Student: Which surface of the target does this nanobody cover?

Tutor: It covers a patch of strands and neighbouring loops on small ribosomal subunit protein uS8, where exposed hydrophobic side chains lie among acidic and basic ones. The structures here are predictions, and every verdict on binding reflects how a model rates the interface, with nothing measured.

Student: The target sequence is: MVHMNVLADALKSINNAEKRGKHQVLIRPCSKVIVRFLTVMMKHGYIGEFEITDDHRAGKIVVNLTGRLNKCGVINLEKWQNNLLPSRQFGFIVLTTSAGIMDHEEARRKHTGGKILGVFF

The starting nanobody is: QVQLQESGGGLVQPGGSLRLSCAASGSISSLLGMGWYRQPPGKQREWVATIFGSGRPSYADSVKGRFAISRDNAKNTVYLQMNDLKPEDTAVYYCNASDEDDDSWGQGTQVTVSS

Computed backbone of the complex, before any changes:
Amino acid sequence: MVHMNVLADALKSINNAEKRGKHQVLIRPCSKVIVRFLTVMMKHGYIGEFEITDDHRAGKIVVNLTGRLNKCGVINLEKWQNNLLPSRQFGFIVLTTSAGIMDHEEARRKHTGGKILGVFF
Amino acid sequence: QVQLQESGGGLVQPGGSLRLSCAASGSISSLLGMGWYRQPPGKQREWVATIFGSGRPSYADSVKGRFAISRDNAKNTVYLQMNDLKPEDTAVYYCNASDEDDDSWGQGTQVTVSS
């Protein structure tokens, strides 16, 4: 709910910055969900490294952009069910599981399930 | 918007070293970060290194261990120390600075690594 709005806004900022050809983007606020989502994206090379800094509020994140990312976003579960068999060219699904936030390949390896949080490609 | 001026490029033999400088027209301490990009002949501009506001560096895999980025906030200058240069490092090197609204670019400095 509140976390989904904050995450959605962060991913929208990344999409907008990539569309503009920017090389860095600032995200406010910093949250654990956002950091974990960005970590999955960075692991797969869709964004560069990022840095969390204290702004005497809820923190901020500076993200390096590589230009590889086409789009990222939060996924409504009902919408995703209509496309349960994604093409192998669709990038990654990010899940929230009892063991944490991870992509669908890691979740399969760990034999864990969860709710769909978002996608990036 | 900050203005950027690169210097320190030149011709060097393989295995040699160069230090590039990027002087900014204003304070760099409030920027999101600064970095170096390069455009090899006939290729697209590619990322080389970034220095975050904290002073933490980040590098492309192709230059790790050979290049070092640093900054001097008192001089509003960012440096790129390039060691063990190879012919594939030949490119125009551009300095970049980012704030919340815009990216700023320098005009570039040529680095040529040739026998």

With each chain numbered sequentially, rather than by an antibody scheme, how do they meet?

Tutor: The binder's CDR2 loop faces target E49, E51, V62 and N64, and CDR1 reaches target Q24, L26 and V62. The acidic CDR3 pairs with target K22 and R28, while framework aromatics rest against target H23.

Student: What does S54Y+E100Q do to the binder?

Tutor: It scores far below the starting design. In the start, S54 in CDR2 hydrogen-bonds to target E51, and E100 in CDR3 lies against target L26 and forms a salt bridge with target R28. Tyrosine adds bulk and glutamine removes the charge. Either could matter, but the mutant has no reliable pose to inspect.

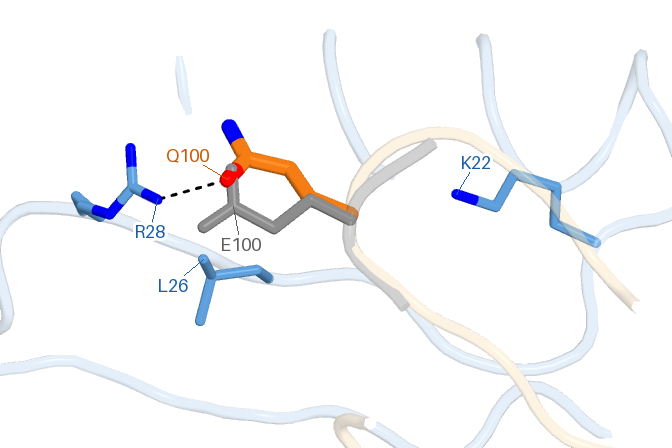
Binder mutation E100Q near target K22, L26 and R28, with the old side chain gray, the new one orange and target residues blue. The close-ups each come from a single predicted structure, whose polar contacts are dashed; the text goes by what most predictions agree on, which may be fewer bonds.

Student: How about R56I+D99W?

Tutor: That is a large predicted loss. R56 in CDR2 forms salt bridges with target E49 and E51 and hydrogen-bonds to the backbone of target F50, none of which an isoleucine side chain can do. D99 in CDR3 only grazes target K22. The lost arginine is a plausible cause, though the mutant's placement is uncertain and tryptophan may contribute.

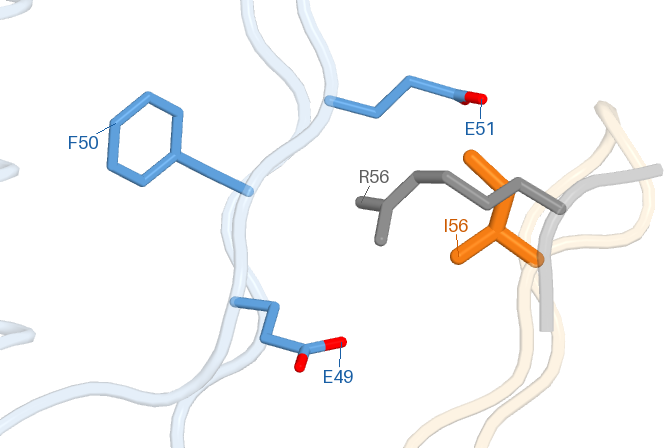
Binder mutation R56I beside target E49, F50 and E51.

Student: And F52S+R56L+E100N?

Tutor: It underperforms badly in silico. F52 in CDR2 spreads over target E49, F50, E51, V62 and N64, a surface serine is too small to cover. The other mutations remove the charges that R56 and E100 use for salt bridges. No dependable pose emerges, and the effects cannot be separated.

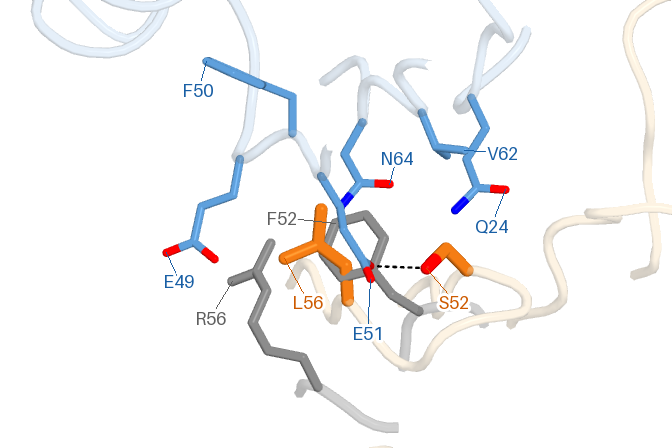
Binder mutations F52S+R56L with target E49, F50, E51, V62 and N64.

Student: What happens with L32V+S54E?

Tutor: This is a much poorer predicted binder, with no settled position on the target. L32 in CDR1 makes hydrophobic contact with target L26 and V62, and valine has less reach. Glutamate at binder position 54 would put a negative charge beside target E51, perhaps turning a hydrogen bond into repulsion.

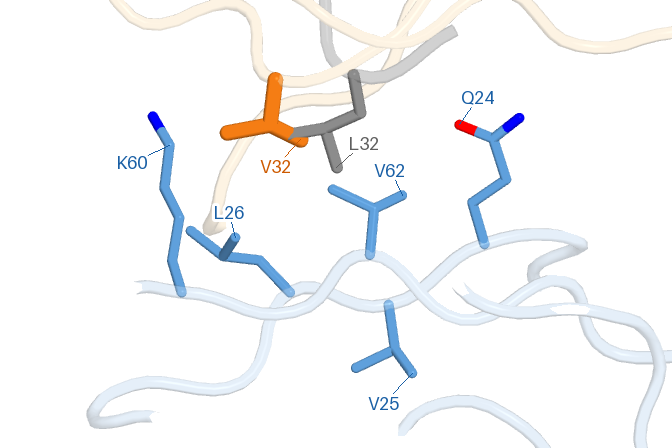
Binder mutation L32V near target Q24, V25, L26 and V62.

Student: How does F52Y+S98K+E100F fare?

Tutor: It scores well below the start, and its contacts are unresolved. Tyrosine adds a hydroxyl to the closely surrounded F52 ring. Lysine replaces little S98, which sits against target Q24 from CDR3, and phenylalanine gives up the charge that pairs with target R28. Crowding and lost charge pairing are both possible.

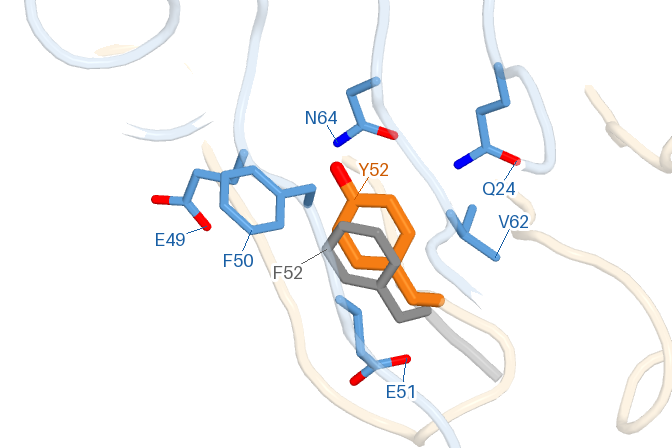
Binder mutation F52Y, laid onto the earlier pose, among target E49, E51, V62 and N64.

Student: What about L32R+S98R?

Tutor: The predicted loss is large. Long, positive side chains replace a leucine on target L26 and V62 and a serine against target Q24. They may fit poorly there, especially with basic target residues nearby, but the model cannot place this mutant with confidence.

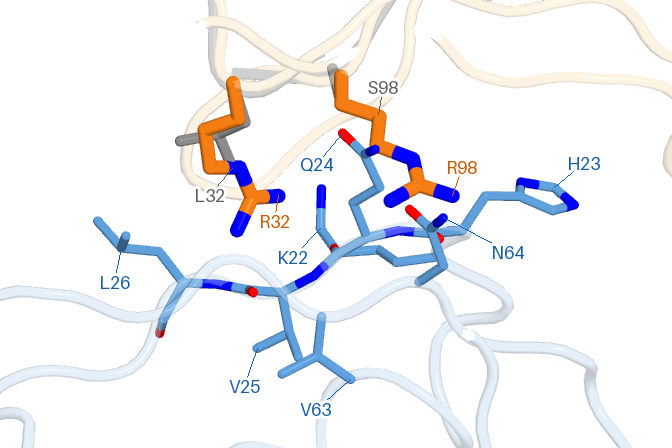
Binder mutations L32R+S98R, overlaid on the earlier pose, with target K22, H23, Q24 and L26.

Student: And R56K+D103N?

Tutor: It underperforms the start in silico. D103 in CDR3 forms a salt bridge with target K22 and hydrogen-bonds to the backbone and side chain of target H23. Asparagine keeps its shape without the charge, while lysine keeps the charge of R56 without its branched hydrogen-bonding group. The pose becomes uncertain, so even conservative mutations can matter.

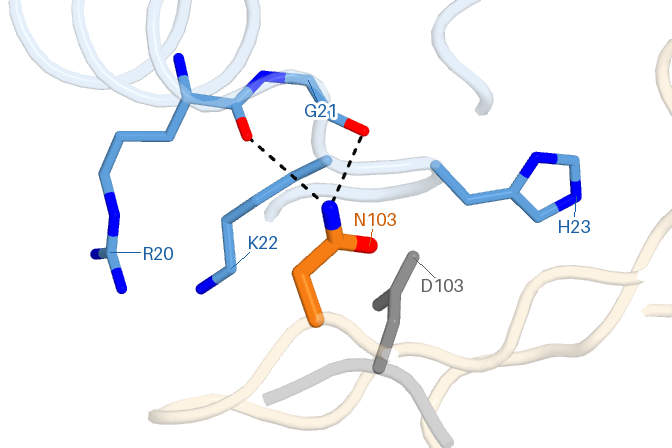
Binder mutation D103N beside target R20, G21, K22 and H23.

Student: What comes of F52I+E100Y?

Tutor: A far poorer predicted binder. Isoleucine puts a branched side chain where the flat ring covers the target strands around V62, and tyrosine cannot keep the salt bridge to target R28. Without a trustworthy pose, neither mutation can be singled out.

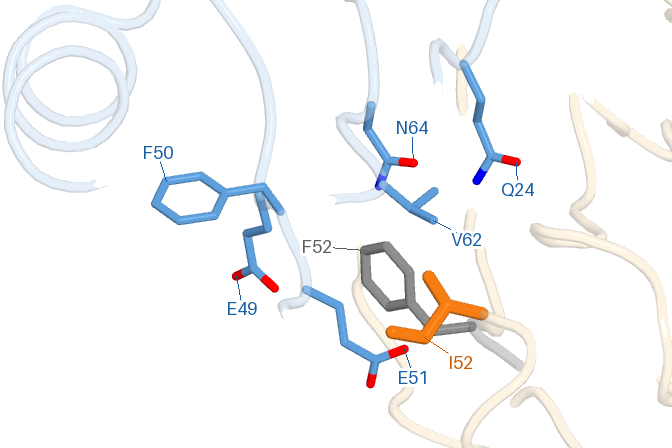
Binder mutation F52I, placed on the earlier pose, with target E49, E51, V62 and N64.

Student: How about I51N+G53P?

Tutor: It outperforms the start in silico and becomes the current lead. Both positions are in CDR2. G53 only brushes target E51, whereas proline rests on target V62 and may also stiffen the loop. I51 has no stable contact, and asparagine just reaches target Q24. Binder L32 meanwhile leaves target V62. Proline offers the more obvious explanation, but the gain belongs to the pair, and both carry forward.

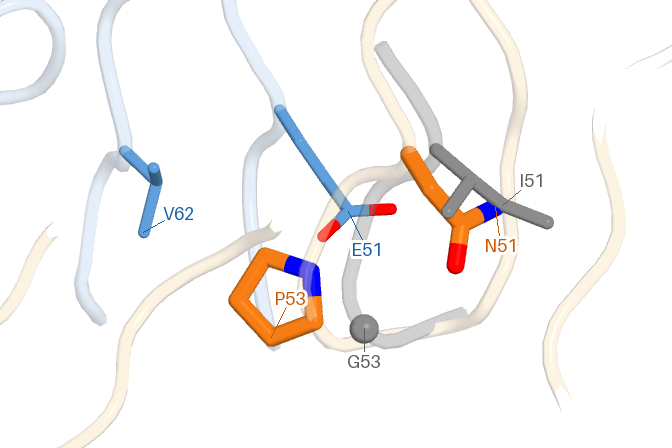
Binder mutations I51N+G53P with target E51 and V62.

Student: What does P53R+S58H+N96S do?

Tutor: It scores far below the current lead and has no clear pose. Arginine replaces the compact proline on target V62, and histidine replaces S58 in CDR2, which hydrogen-bonds to target E49. Both larger residues may disturb the fit. N96 in CDR3 has only slight contact with target H23.

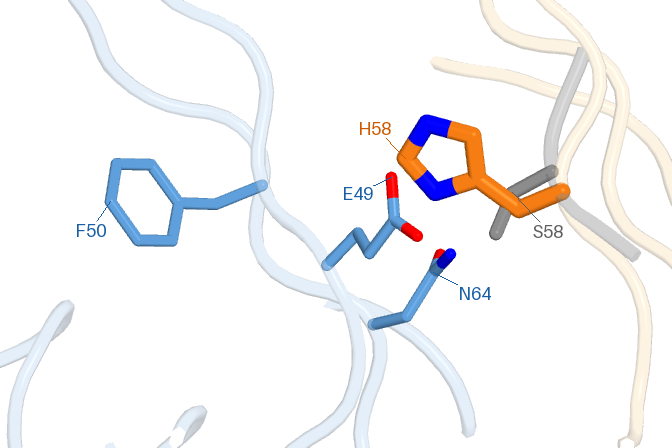
Binder mutation S58H near target E49, F50 and N64.

Student: And M34L+D103N?

Tutor: That brings a large predicted loss. D103 has its salt bridge to target K22 and hydrogen bonds to target H23, while asparagine merely skims that loop. Binder L32 also loses target Q24 and V25, and binder D99 loses a backbone hydrogen bond to target K22. Neither residue at CDR1 position 34 contacts the target steadily. This suggests the aspartate matters, although D103N again has company.

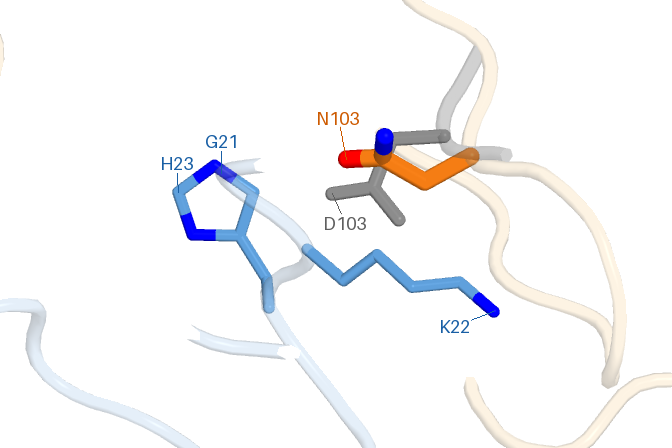
Binder mutation D103N with target G21, K22 and H23.

Student: How does N51I+P53R+S98G compare?

Tutor: It underperforms the current lead heavily in silico. Isoleucine gives up a faint contact with target Q24, and glycine loses serine's firmer one. Arginine only grazes target E51, where proline sits on target V62. Binder E100 gains a backbone hydrogen bond to target K22, but binder D103 loses its salt bridge there and binder L32 leaves target V25. The losses apparently outweigh the new bond.

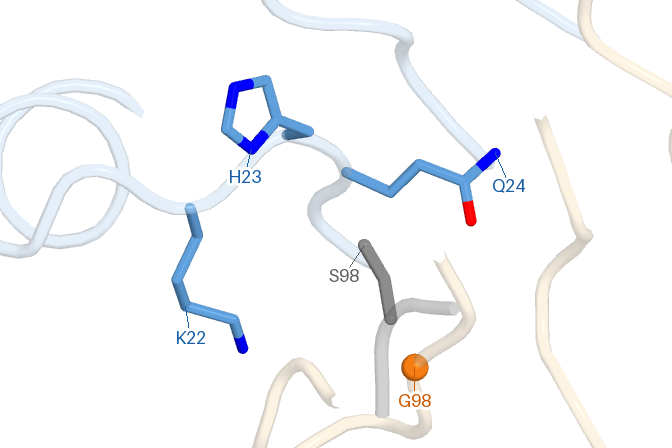
Binder mutation S98G beside target K22, H23 and Q24.

Student: What about F52Q+S54N+N96Y?

Tutor: It is a much poorer predicted binder than the current lead. Flexible, polar glutamine replaces the broad F52 ring, asparagine may upset the hydrogen bonds from S54 to target E51, and tyrosine adds bulk near target H23. These are inferences, since the mutant's pose is unreliable.

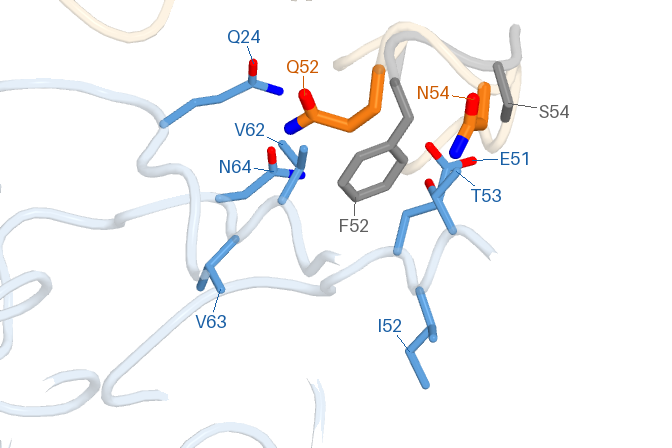
Binder mutations F52Q+S54N, laid onto the earlier pose, with target E51, T53, V62 and N64.

Student: And L32A+N51L?

Tutor: This mutant scores below the current lead. L32 lies along target Q24, V25 and L26, and alanine keeps only the last. Binder L51 gains a backbone hydrogen bond to target Q24, which asparagine hardly reaches, and framework Y37 and W47 make new contacts with target H23. However, binder S58 switches from target E49 to N64, while binder T50 and S98 lose target N64 and Q24, respectively. New contacts alone do not ensure a predicted gain.

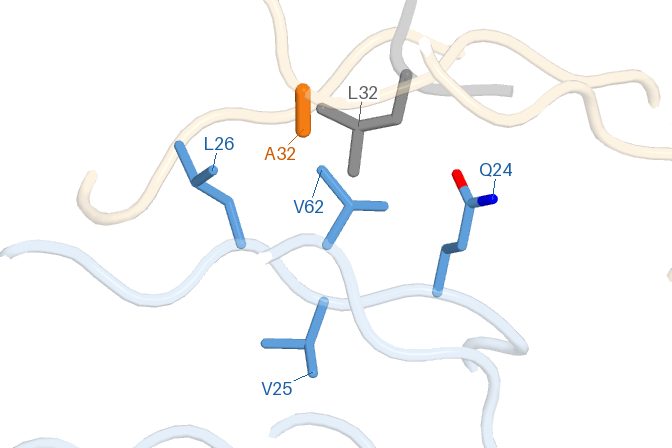
Binder mutation L32A with target Q24, V25, L26 and V62.

Student: What happens with L31H+T50N+F52L?

Tutor: It is a better predicted binder and takes over as the current lead, with all three mutations kept. The pose shifts. In CDR2, T50 rests on target N64, whereas asparagine lies against target Q24 and hydrogen-bonds to the backbone of target H23, a job that suits its amide. L52 keeps target E51, V62 and N64 but releases E49 and F50. In CDR1, H31 lightly touches the region around target T53 and D55, where leucine has no steady contact.

Binder L32 lets go of target Q24, V25 and L26, while binder M34 gains a backbone hydrogen bond to target Q24. Framework Y37 hydrogen-bonds to the backbone of target H23, and framework W47 settles against that residue. The gain may come from this whole rearrangement.

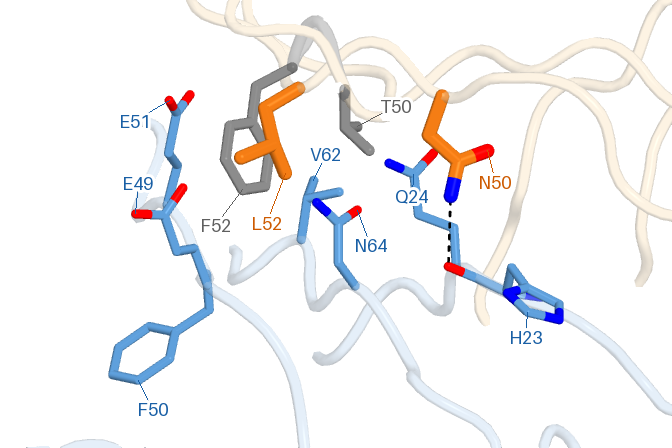
Binder mutations T50N+F52L with target H23, Q24, E51, V62 and N64.

Student: How does L52I+E100D fare?

Tutor: It falls far below the current lead in silico, with no convincing pose. Isoleucine branches closer to the backbone than leucine and may fit less well over target E51, V62 and N64. Aspartate is shorter than glutamate and may struggle to reach target R28. Keeping hydrophobicity and charge is not enough here.

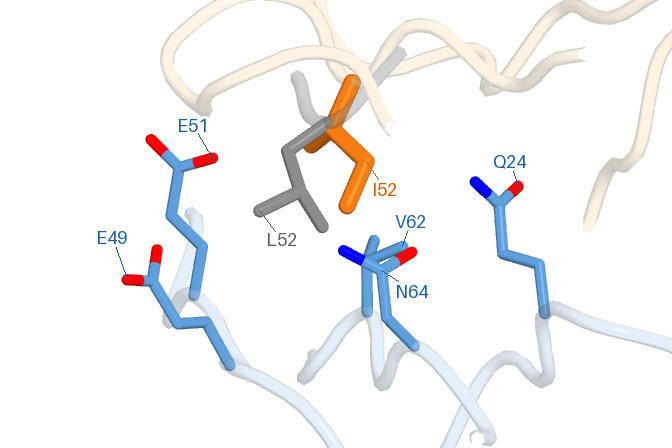
Binder mutation L52I near target E51, V62 and N64.

Student: What about L32I+M34Y?

Tutor: That is a predicted gain, so both mutations join the current lead. L32 has no steady contact by now, and isoleucine just brushes target V62. Tyrosine only skims target Q24, in place of methionine's backbone hydrogen bond. Elsewhere, binder Y37 gains contact with target K22 and binder S98 with target Q24, while binder D103 loses its salt bridge to target K22. These contacts do not clearly explain the gain.

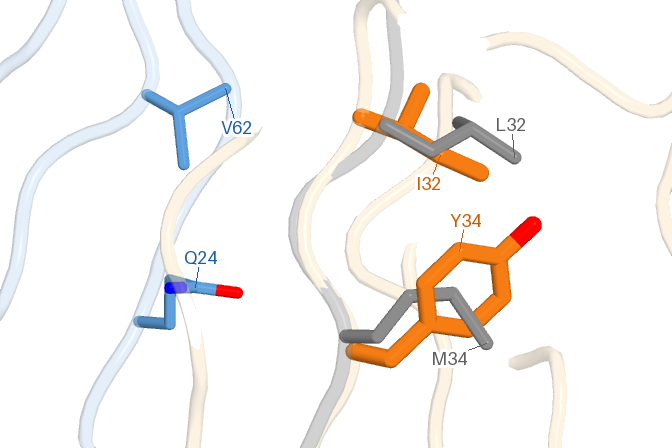
Binder mutations L32I+M34Y with target Q24 and V62.

Student: And P53R+S98D?

Tutor: It scores far below the current lead. P53 nestles against target E51, T53 and V62, and S98 both touches and hydrogen-bonds to target Q24. Larger, charged replacements may suit neither close fit, though the mutant cannot be positioned reliably.

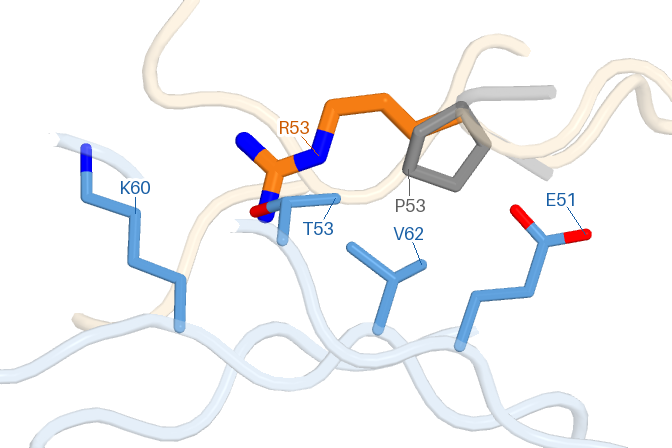
Binder mutation P53R, overlaid on the earlier pose, with target E51, T53, K60 and V62.

Student: Which design comes out best overall?

Tutor: The one carrying L31H+L32I+M34Y+T50N+I51N+F52L+G53P. It is a far better predicted binder than the start, and its interface is modelled with confidence.

Its sequence is: QVQLQESGGGLVQPGGSLRLSCAASGSISSHIGYGWYRQPPGKQREWVANNLPSGRPSYADSVKGRFAISRDNAKNTVYLQMNDLKPEDTAVYYCNASDEDDDSWGQGTQVTVSS

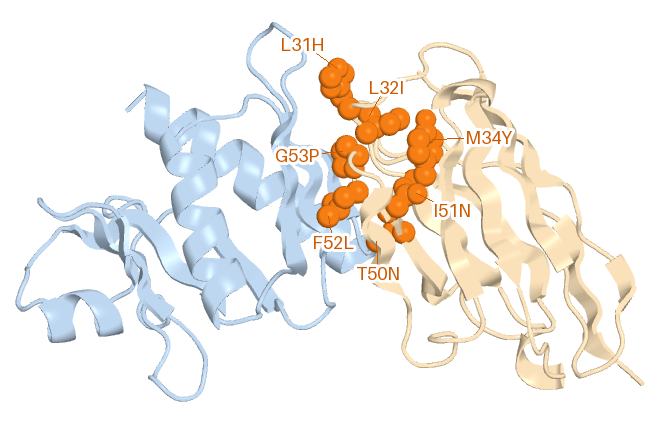
The whole final complex, with the target pale blue, the binder pale orange and side chains that differ from the start as orange spheres.

Student: So what does this target want from a binder?

Tutor: The predictions favor a CDR2 that fits closely over the target strands. Hydrophobic L52 and compact P53 cover target V62 and its neighbours, small, polar S54 hydrogen-bonds to target E51, and positive R56 pairs with target E49. Nearby, binder H31 rests on target T53 and D55.

Around target K22, H23 and Q24, they favor modestly sized hydrogen-bonding residues backed by aromatics. Binder N50 bonds to the backbone of target H23, binder N51 and S98 engage target Q24, and framework Y37, W47 and W105 lie against the loop. CDR3 supplies acids for the basic side: E100 for target R28, D102 for target R20 and K22, and D103 for target R20.

Mutants fare poorly in silico when they replace binder R56, E100 or D103, put arginine at 53, enlarge S54, or make S98 charged or glycine. At binder position 52, phenylalanine and leucine appear in leads, whereas serine, glutamine, tyrosine and isoleucine appear only in large predicted losses. Because every mutant combines mutations, these preferences are inferred from combinations, and the best-supported choice is to keep the close CDR2 fit and the charge pairing together.